# Mutating a minibinder against a Hymenobacter four-helix bundle

The binder covers a largely helical surface of its target, a PA2169 family four-helix-bundle protein from Hymenobacter. Alanines, larger aliphatic side chains and a tryptophan make much of this surface hydrophobic, with charged and polar residues alongside. The 66-residue minibinder lays two helices across it.

Target sequence: MPAITPESARVFNDLVEINKTGAKGYQEAAEGVTDPQLKAELSRLSQQRAQFAAELEQQARQLGVEAPSQEGTIEGALTDAAAAVHRGWINLKSAITGQSDSAILGECETGDKVALEAYESALKAQSIPAQASSVIQKQHSEILAAKNQVTQWIASNR

Starting binder: SRAEIFRQFAQAFLDTRRTLRSIAREAEEDEDLSEDARRYYIDRIRNAVSAYKRRMADLKKKLAAQ

A model of the two together, with the target as the first chain:
């Protein structure tokens, strides 16, 4: 059986970081909204994303996906680049201040569209084992459901 | 508007990820593994990140001005 590819390692790392960013974003959104029911729901979504990141880390360990980073190589440069790009995105998500509940929800909706696109790209990768693909598909469905619920909260004006 | 600036942040993030995936795929398919080829791909990766950082800094300034 061939070893796990560098593409597989990049896919797992990408989705782990997307979910850690989502967890932080939803936690700050929960702190920022004034509606108590929205606080509770956004806090639950933060916990969901943290759980997704943990599930993906467990899948990577079970599949023998290596820790990234080989200094001075193309793969090392890709790993460093991914980290820098995710750091920039997570720093933006931490800038939620003084906005209406509707504006905060709009940022959550945009964040979930980003996450969904990352999941859809991951599902197109042919190097992902079927077991991991099943986990990724289930998480994608739950993120889509959450994004649709956020859209409904925006539309309700309350 | 603030919402439009945030959407531009999201687009910059997604575009840069797409560029990095494209460079990775091209490098994996390249049968020429010379030192010059390796440096070429590393430089393209670093340039993509630099462009992203400049774009994010510009958008952060616009957001702060809102």
């Amino acid at each position: 059986m061939p070893a796990i590819t560098p593409e597989s390692a990049r896919v797992f790392n990408d989705l782990v970081e997307i979910n850690k960013t989502g967890a932080k974003g939803y936690q700050e959104a929960a702190e920022g909204v004034t509606d108590p029911q929205l606080k509770a729901e956004l806090s639950r979504l933060s916990q969901q994303r943290a759980q997704f990141a943990a599930e993906l880390e467990q899948q990577a360990r079970q599949l023998g996906v290596e820790a990234p980073s080989q200094e001075g190589t193309i793969e090392g440069a890709l790993t460093d680049a991914a980290a820098a790009v995710h750091r920039g995105w997570i720093n933006l998500k931490s800038a939620i201040t003084g906005q209406s509940d509707s504006a905060i929800l709009g940022e959550c909706e945009t964040g979930d569209k980003v996450a969904l696109e990352a999941y859809e790209s991951a599902l197109k990768a042919q190097s992902i084992p079927a077991q991991a693909s099943s986990v990724i598909q289930k998480q994608h469905s739950e993120i889509l459901a959450a994004k649709n619920q956020v859209t409904q909260w925006i539309a309700s004006n309350r | 508007s603030r919402a439009e600036i945030f959407r531009q942040f999201a687009q910059a993030f997604l575009d840069t990820r797409r560029t990095l995936r494209s460079i990775a795929r091209e490098a994996e398919e390249d049968e020429d593994l010379s030192e010059d080829a390796r440096r070429y791909y590393i430089d393209r990766i670093r340039n993509a990140v630099s462009a992203y950082k400049r774009r994010m800094a510009d958008l952060k300034k616009k957001l702060a001005a809102q």

All structures and outcomes here are computed rather than measured, so real binding may differ. Each design adds one binder mutation to the best design so far, initially the starting sequence.

## Design 1: Arg17Tyr

Problem: How is Arg17Tyr predicted to fare against the target compared with the starting binder?

Solution: It fares worse. Arg17, on binder helix 1, forms a salt bridge with target Asp14 and touches Ala118. Tyrosine hydrogen-bonds to Asp14 and adds contacts with target Ile18, His86 and Val114, but these apparently cannot offset losing the charge pair and some packing by binder Arg2 and Phe6.

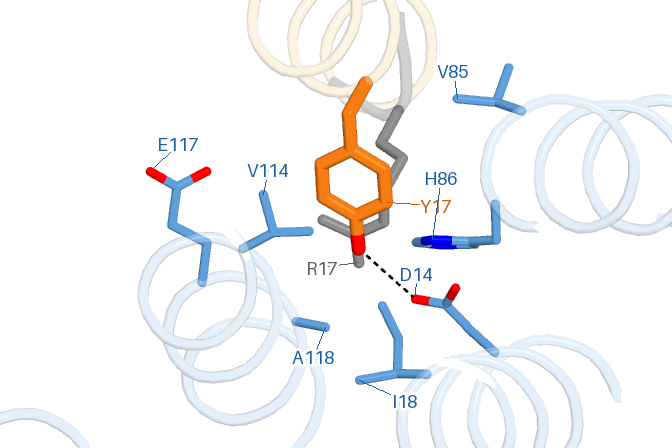
Arg17Tyr near target Asp14, His86 and Ala118, with the old side chain gray, the new one orange and target residues blue. Dashes in these pictures mark polar contacts in a single prediction; some don't hold up in repeat predictions, and the text doesn't count them.

## Design 2: Ala10Phe

Problem: What happens to predicted affinity when Ala10Phe is introduced?

Solution: It falls sharply. Both side chains meet target Trp89 from helix 1, but in the variant, binder Phe6 loses target Leu92 and Lys93, and binder Arg2 loses its packing against target Gln99. The ring probably disturbs a close fit.

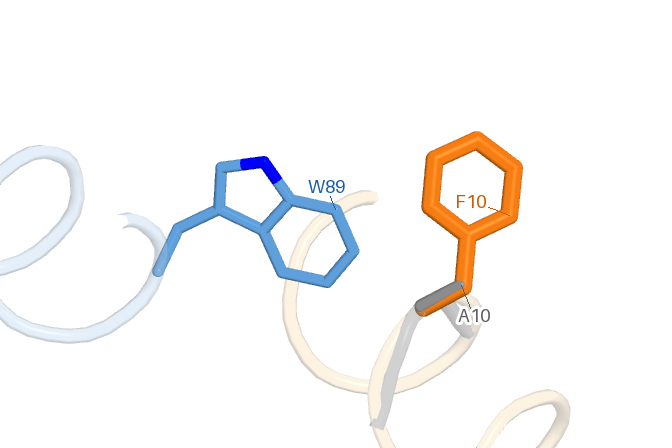
Ala10Phe beside target Trp89, with the old binder overlaid on the new pose.

## Design 3: Phe9Asp

Problem: Would you expect Phe9Asp to loosen the binder's hold?

Solution: Yes, the predicted hold loosens greatly. Phe9, on helix 1, rests against target Leu92. The variant cannot be placed reliably, so its contacts are unknown, but a carboxylate is presumably a poor partner for leucine.

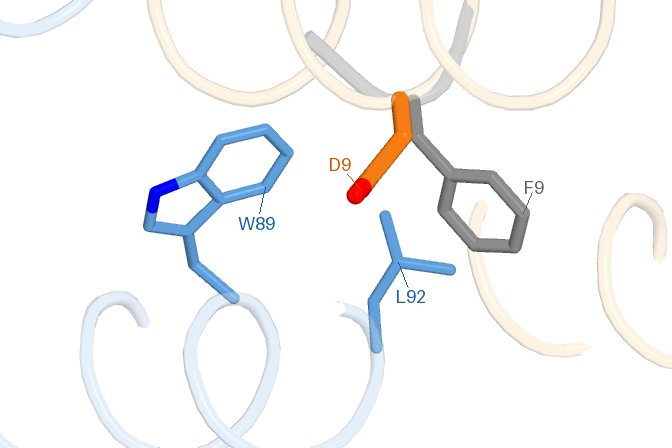
Phe9Asp, overlaid on the earlier pose, near target Trp89 and Leu92.

## Design 4: Ala10Met

Problem: Does Ala10Met strengthen the binder's grip?

Solution: No, predicted binding gets much weaker. Methionine keeps alanine's contact with target Trp89, and binder Leu63 reaches target Ala95, but binder Phe6 loses target Trp89, Lys93 and Thr110. Even flexible bulk seems hard to accommodate here.

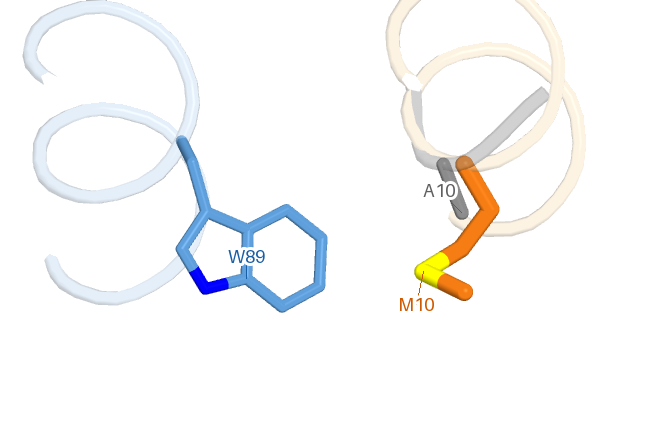
Ala10Met beside target Trp89, with the old binder overlaid on the new pose.

## Design 5: Leu20Tyr

Problem: True or false: Leu20Tyr would boost affinity.

Solution: False; predicted affinity drops steeply. Leu20, on helix 1, lies against target Ala81. Tyrosine may be too long or polar for this spot, though the variant has no dependable pose to confirm that.

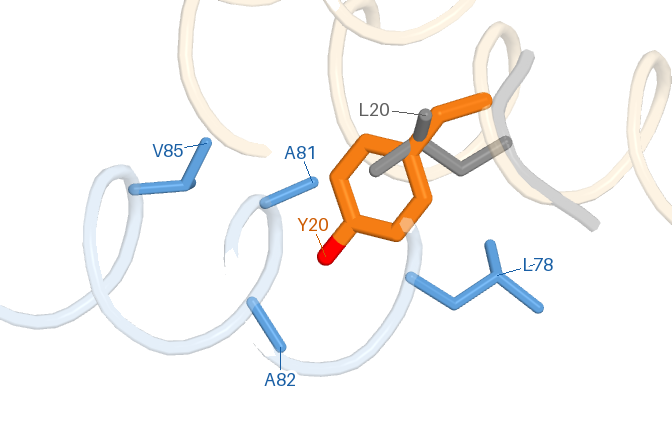
Leu20Tyr among target Leu78, Ala81, Ala82 and Val85.

## Design 6: Glu28Arg

Problem: How should Glu28Arg compare with the best design so far?

Solution: It is predicted to fare worse. Glu28, on helix 1, only grazes target Arg10, and arginine puts a like charge nearby, suggesting repulsion. Packing also shifts: for example, target Leu92 loses binder Phe6 but gains binder Met56 and Lys60.

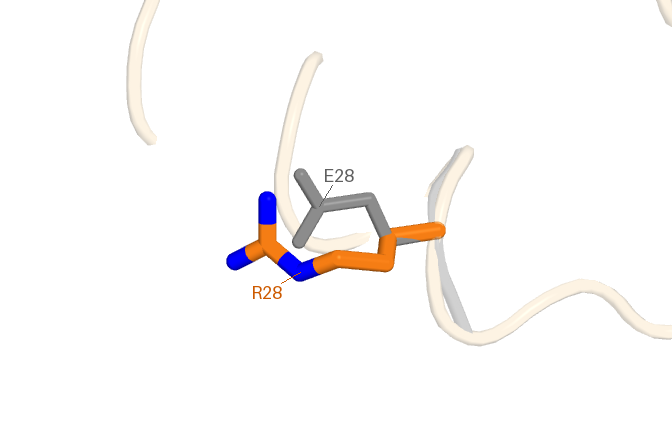
Glu28Arg with the old binder overlaid on the new pose and no target residue near enough to draw.

## Design 7: Ile45Trp

Problem: What does Ile45Trp do to modelled affinity?

Solution: It falls a long way. Ile45, on helix 2, sits against target Ala77 and Leu78. No trustworthy placement emerges for the variant; the large indole plausibly overfills a space suited to isoleucine.

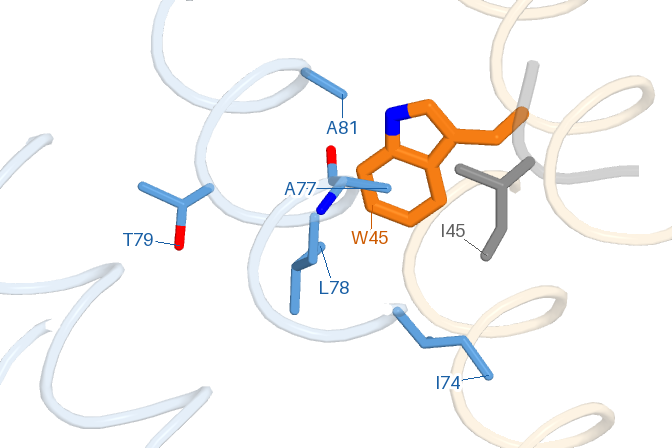
Ile45Trp near target Ile74, Ala77, Leu78 and Ala81.

## Design 8: Arg21Gln

Problem: Would you expect Arg21Gln to loosen the hold on the target?

Solution: No, the predicted hold tightens greatly. Arg21, on helix 1, merely brushes target Val11 and Ser121, whereas glutamine hydrogen-bonds to Ser121. The shorter, neutral amide seems better matched to that hydroxyl. Arg21Gln is carried forward.

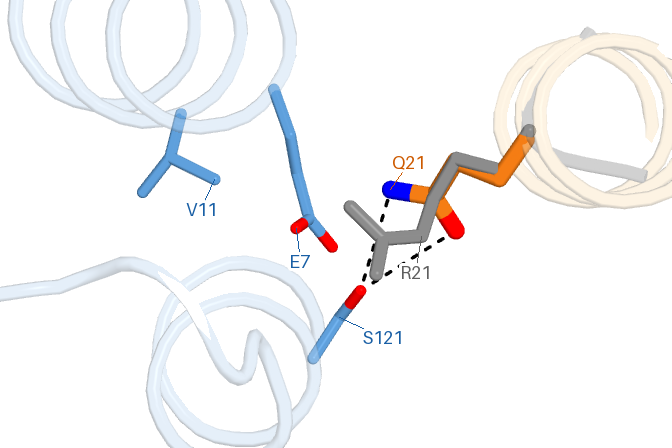
Arg21Gln near target Glu7, Val11 and Ser121.

## Design 9: Phe13Tyr

Problem: Does adding Phe13Tyr strengthen binding?

Solution: No, predicted binding gets weaker. Phe13, on helix 1, nestles among target Ile18, Val85, His86, Trp89 and Val114. Tyrosine exchanges the His86 packing for a hydrogen bond and keeps the rest. Burying its hydroxyl may cost more than that bond returns.

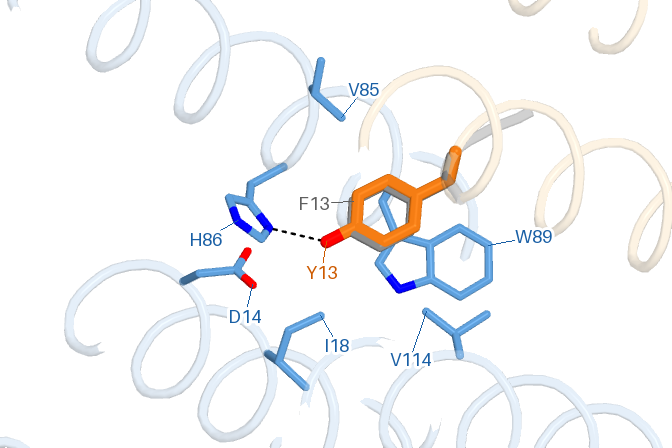
Phe13Tyr among target Ile18, Val85, His86, Trp89 and Val114.

## Design 10: Ala27Met

Problem: True or false: Ala27Met would raise affinity.

Solution: False; computed affinity goes far down. Ala27, on helix 1, touches target Ile74. The variant's position is uncertain, but a longer side chain could keep the helices from approaching closely.

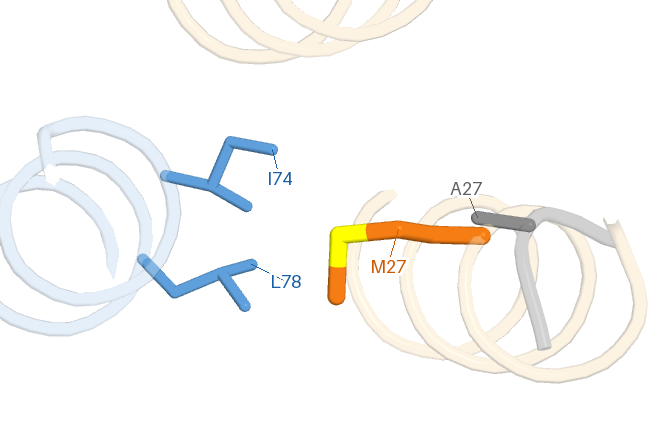
Ala27Met beside target Ile74 and Leu78.

## Design 11: Arg2Ile

Problem: How does Arg2Ile fare relative to the best design so far?

Solution: It is predicted to fare much worse. Arg2, early in helix 1, forms a salt bridge with target Glu107, hydrogen-bonds to the backbone of target Ala95 and leans on target Gln99. Isoleucine hardly reaches Gln99 and can make neither polar link, which likely explains the decline. Binder Phe6 also trades target Trp89 and Thr110 for Ile96.

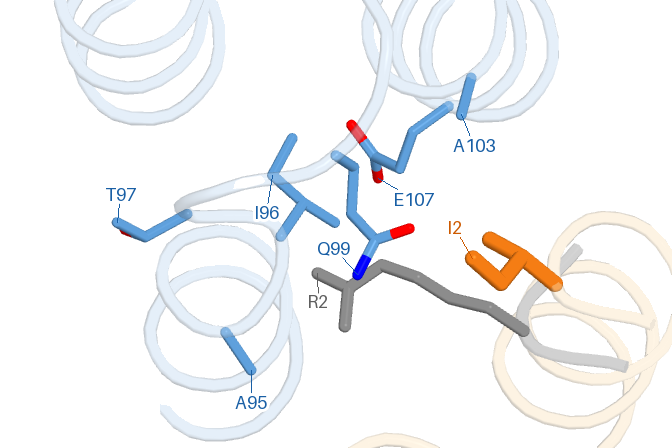
Arg2Ile near target Ala95, Gln99 and Glu107.

## Design 12: Phe13Ala

Problem: What happens to predicted affinity with Phe13Ala?

Solution: It drops sharply. Alanine leaves the ring's pocket largely empty, just skimming target Val85. Other losses include the salt bridge from binder Arg2 to target Glu107, suggesting that the ring also helps seat helix 1.

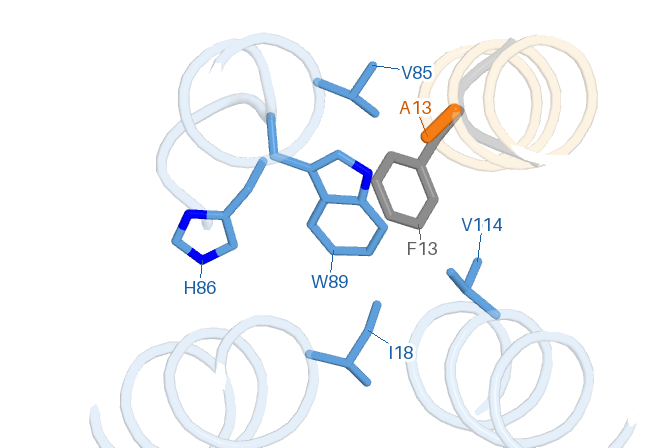
Phe13Ala with target Ile18, Val85, His86, Trp89 and Val114.

## Design 13: Phe9Met

Problem: Is Phe9Met likely to loosen the binder's hold?

Solution: No, the modelled hold tightens. Methionine rests against target Leu92 just as phenylalanine does, so the contacts do not explain the gain. A flexible hydrophobic chain may simply fit better. Phe9Met is kept alongside Arg21Gln.

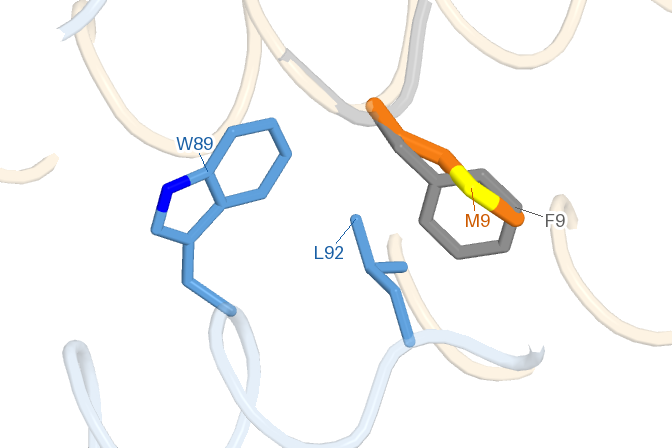
Phe9Met beside target Trp89 and Leu92.

## Design 14: Arg17Phe

Problem: Does Arg17Phe strengthen the hold on the target?

Solution: No, predicted binding becomes far weaker. Phenylalanine touches target Asp14, Ala118 and Ser121 but cannot replace arginine's salt bridge to Asp14. A bridge that binder Glu28 makes to target Arg10 in the best design so far also disappears. As with tyrosine, extra packing seems a poor substitute for charge.

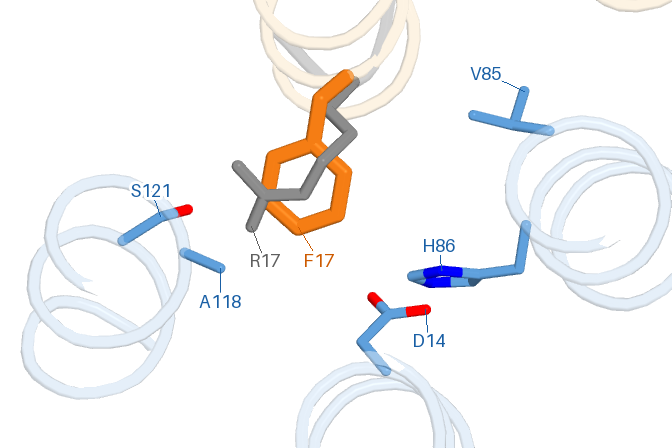
Arg17Phe near target Asp14, Ala118 and Ser121.

## Design 15: Phe13Tyr

Problem: True or false: with Met9 now in the binder, Phe13Tyr would boost affinity.

Solution: False; predicted affinity falls steeply. Tyrosine retains all of phenylalanine's packing and hydrogen-bonds to target His86. Hydroxyl burial may again be costly, though the contacts do not explain why this loss is larger.

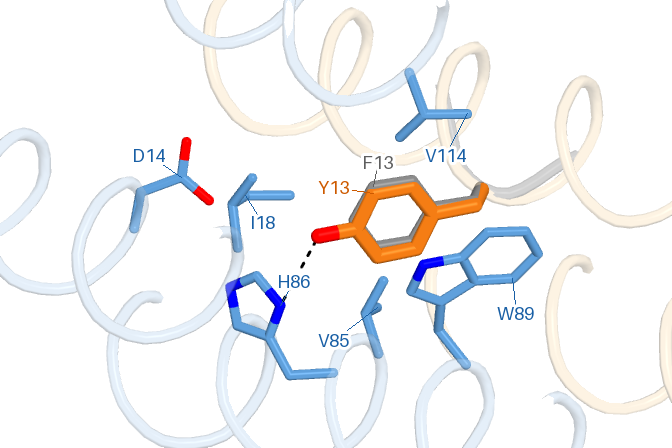
Phe13Tyr with target Asp14, Ile18, Val85, His86, Trp89 and Val114.

## Design 16: Ala10Ile

Problem: How is Ala10Ile expected to fare beside the best design so far?

Solution: It fares far worse. Binder Ala10 fits against target Trp89, while the variant yields no reliable arrangement. Together with the phenylalanine and methionine results, this suggests room for only a small side chain.

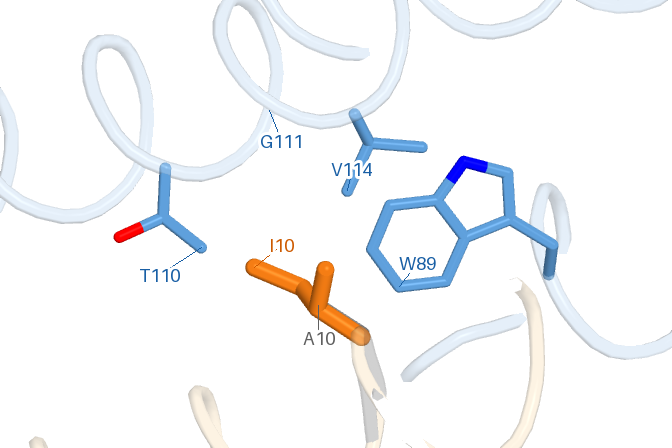
Ala10Ile, overlaid on the earlier pose, near target Trp89, Thr110, Gly111 and Val114.

## Design 17: Arg38Thr

Problem: What becomes of computed affinity when Arg38Thr is introduced?

Solution: It falls greatly. Arg38, on helix 2, touches target Ile74 and hydrogen-bonds to the backbone of target Gly72. Threonine keeps the Ile74 contact but appears too short for the bond. Binder Phe6 also loses target Trp89 and Thr110.

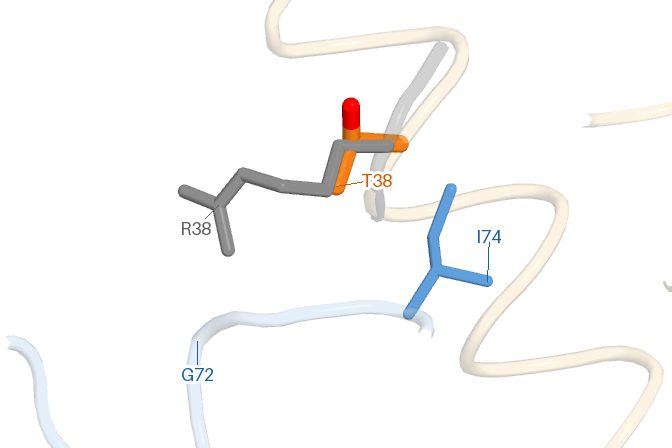
Arg38Thr near target Gly72 and Ile74, with the old binder overlaid on the new pose.

## What the predictions favor

The best design overall is Phe9Met/Arg21Gln, predicted to bind far better than the start, with a confidently modelled interface.

Final binder: SRAEIFRQMAQAFLDTRRTLQSIAREAEEDEDLSEDARRYYIDRIRNAVSAYKRRMADLKKKLAAQ

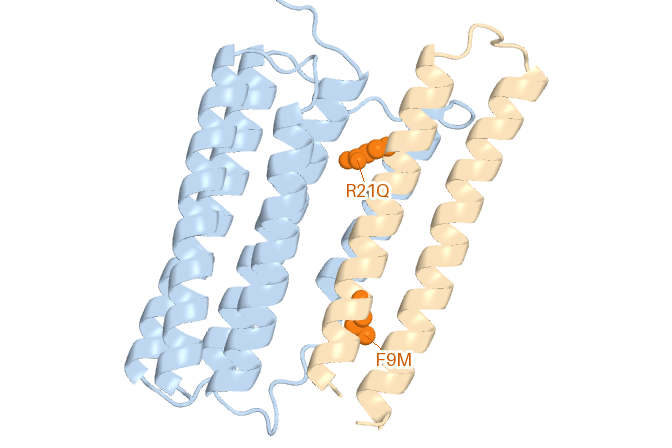
The final complex, with the target pale blue, the binder pale orange and the Phe9Met/Arg21Gln side chains as orange spheres.

The predictions favor a closely fitted hydrophobic center. That means phenylalanine at binder position 13, in the pocket around target Val85 and Trp89, and methionine at 9, against target Leu92. Small alanines suit binder positions 10 and 27, while aliphatic Leu20 and Ile45 suit the target helix bearing Ala77 and Ala81.

Around this center, they favor matched polar partners: arginines at binder positions 2, 17 and 38 for target Glu107, Asp14 and the Gly72 backbone, glutamine at 21 for target Ser121, and glutamate at 28 for target Arg10.

They disfavor extra bulk at binder positions 10, 20, 27 and 45, aspartate at 9, a cavity or hydroxyl at 13, positive charge at 28, and trading the salt bridges or backbone hydrogen bonds for packing alone.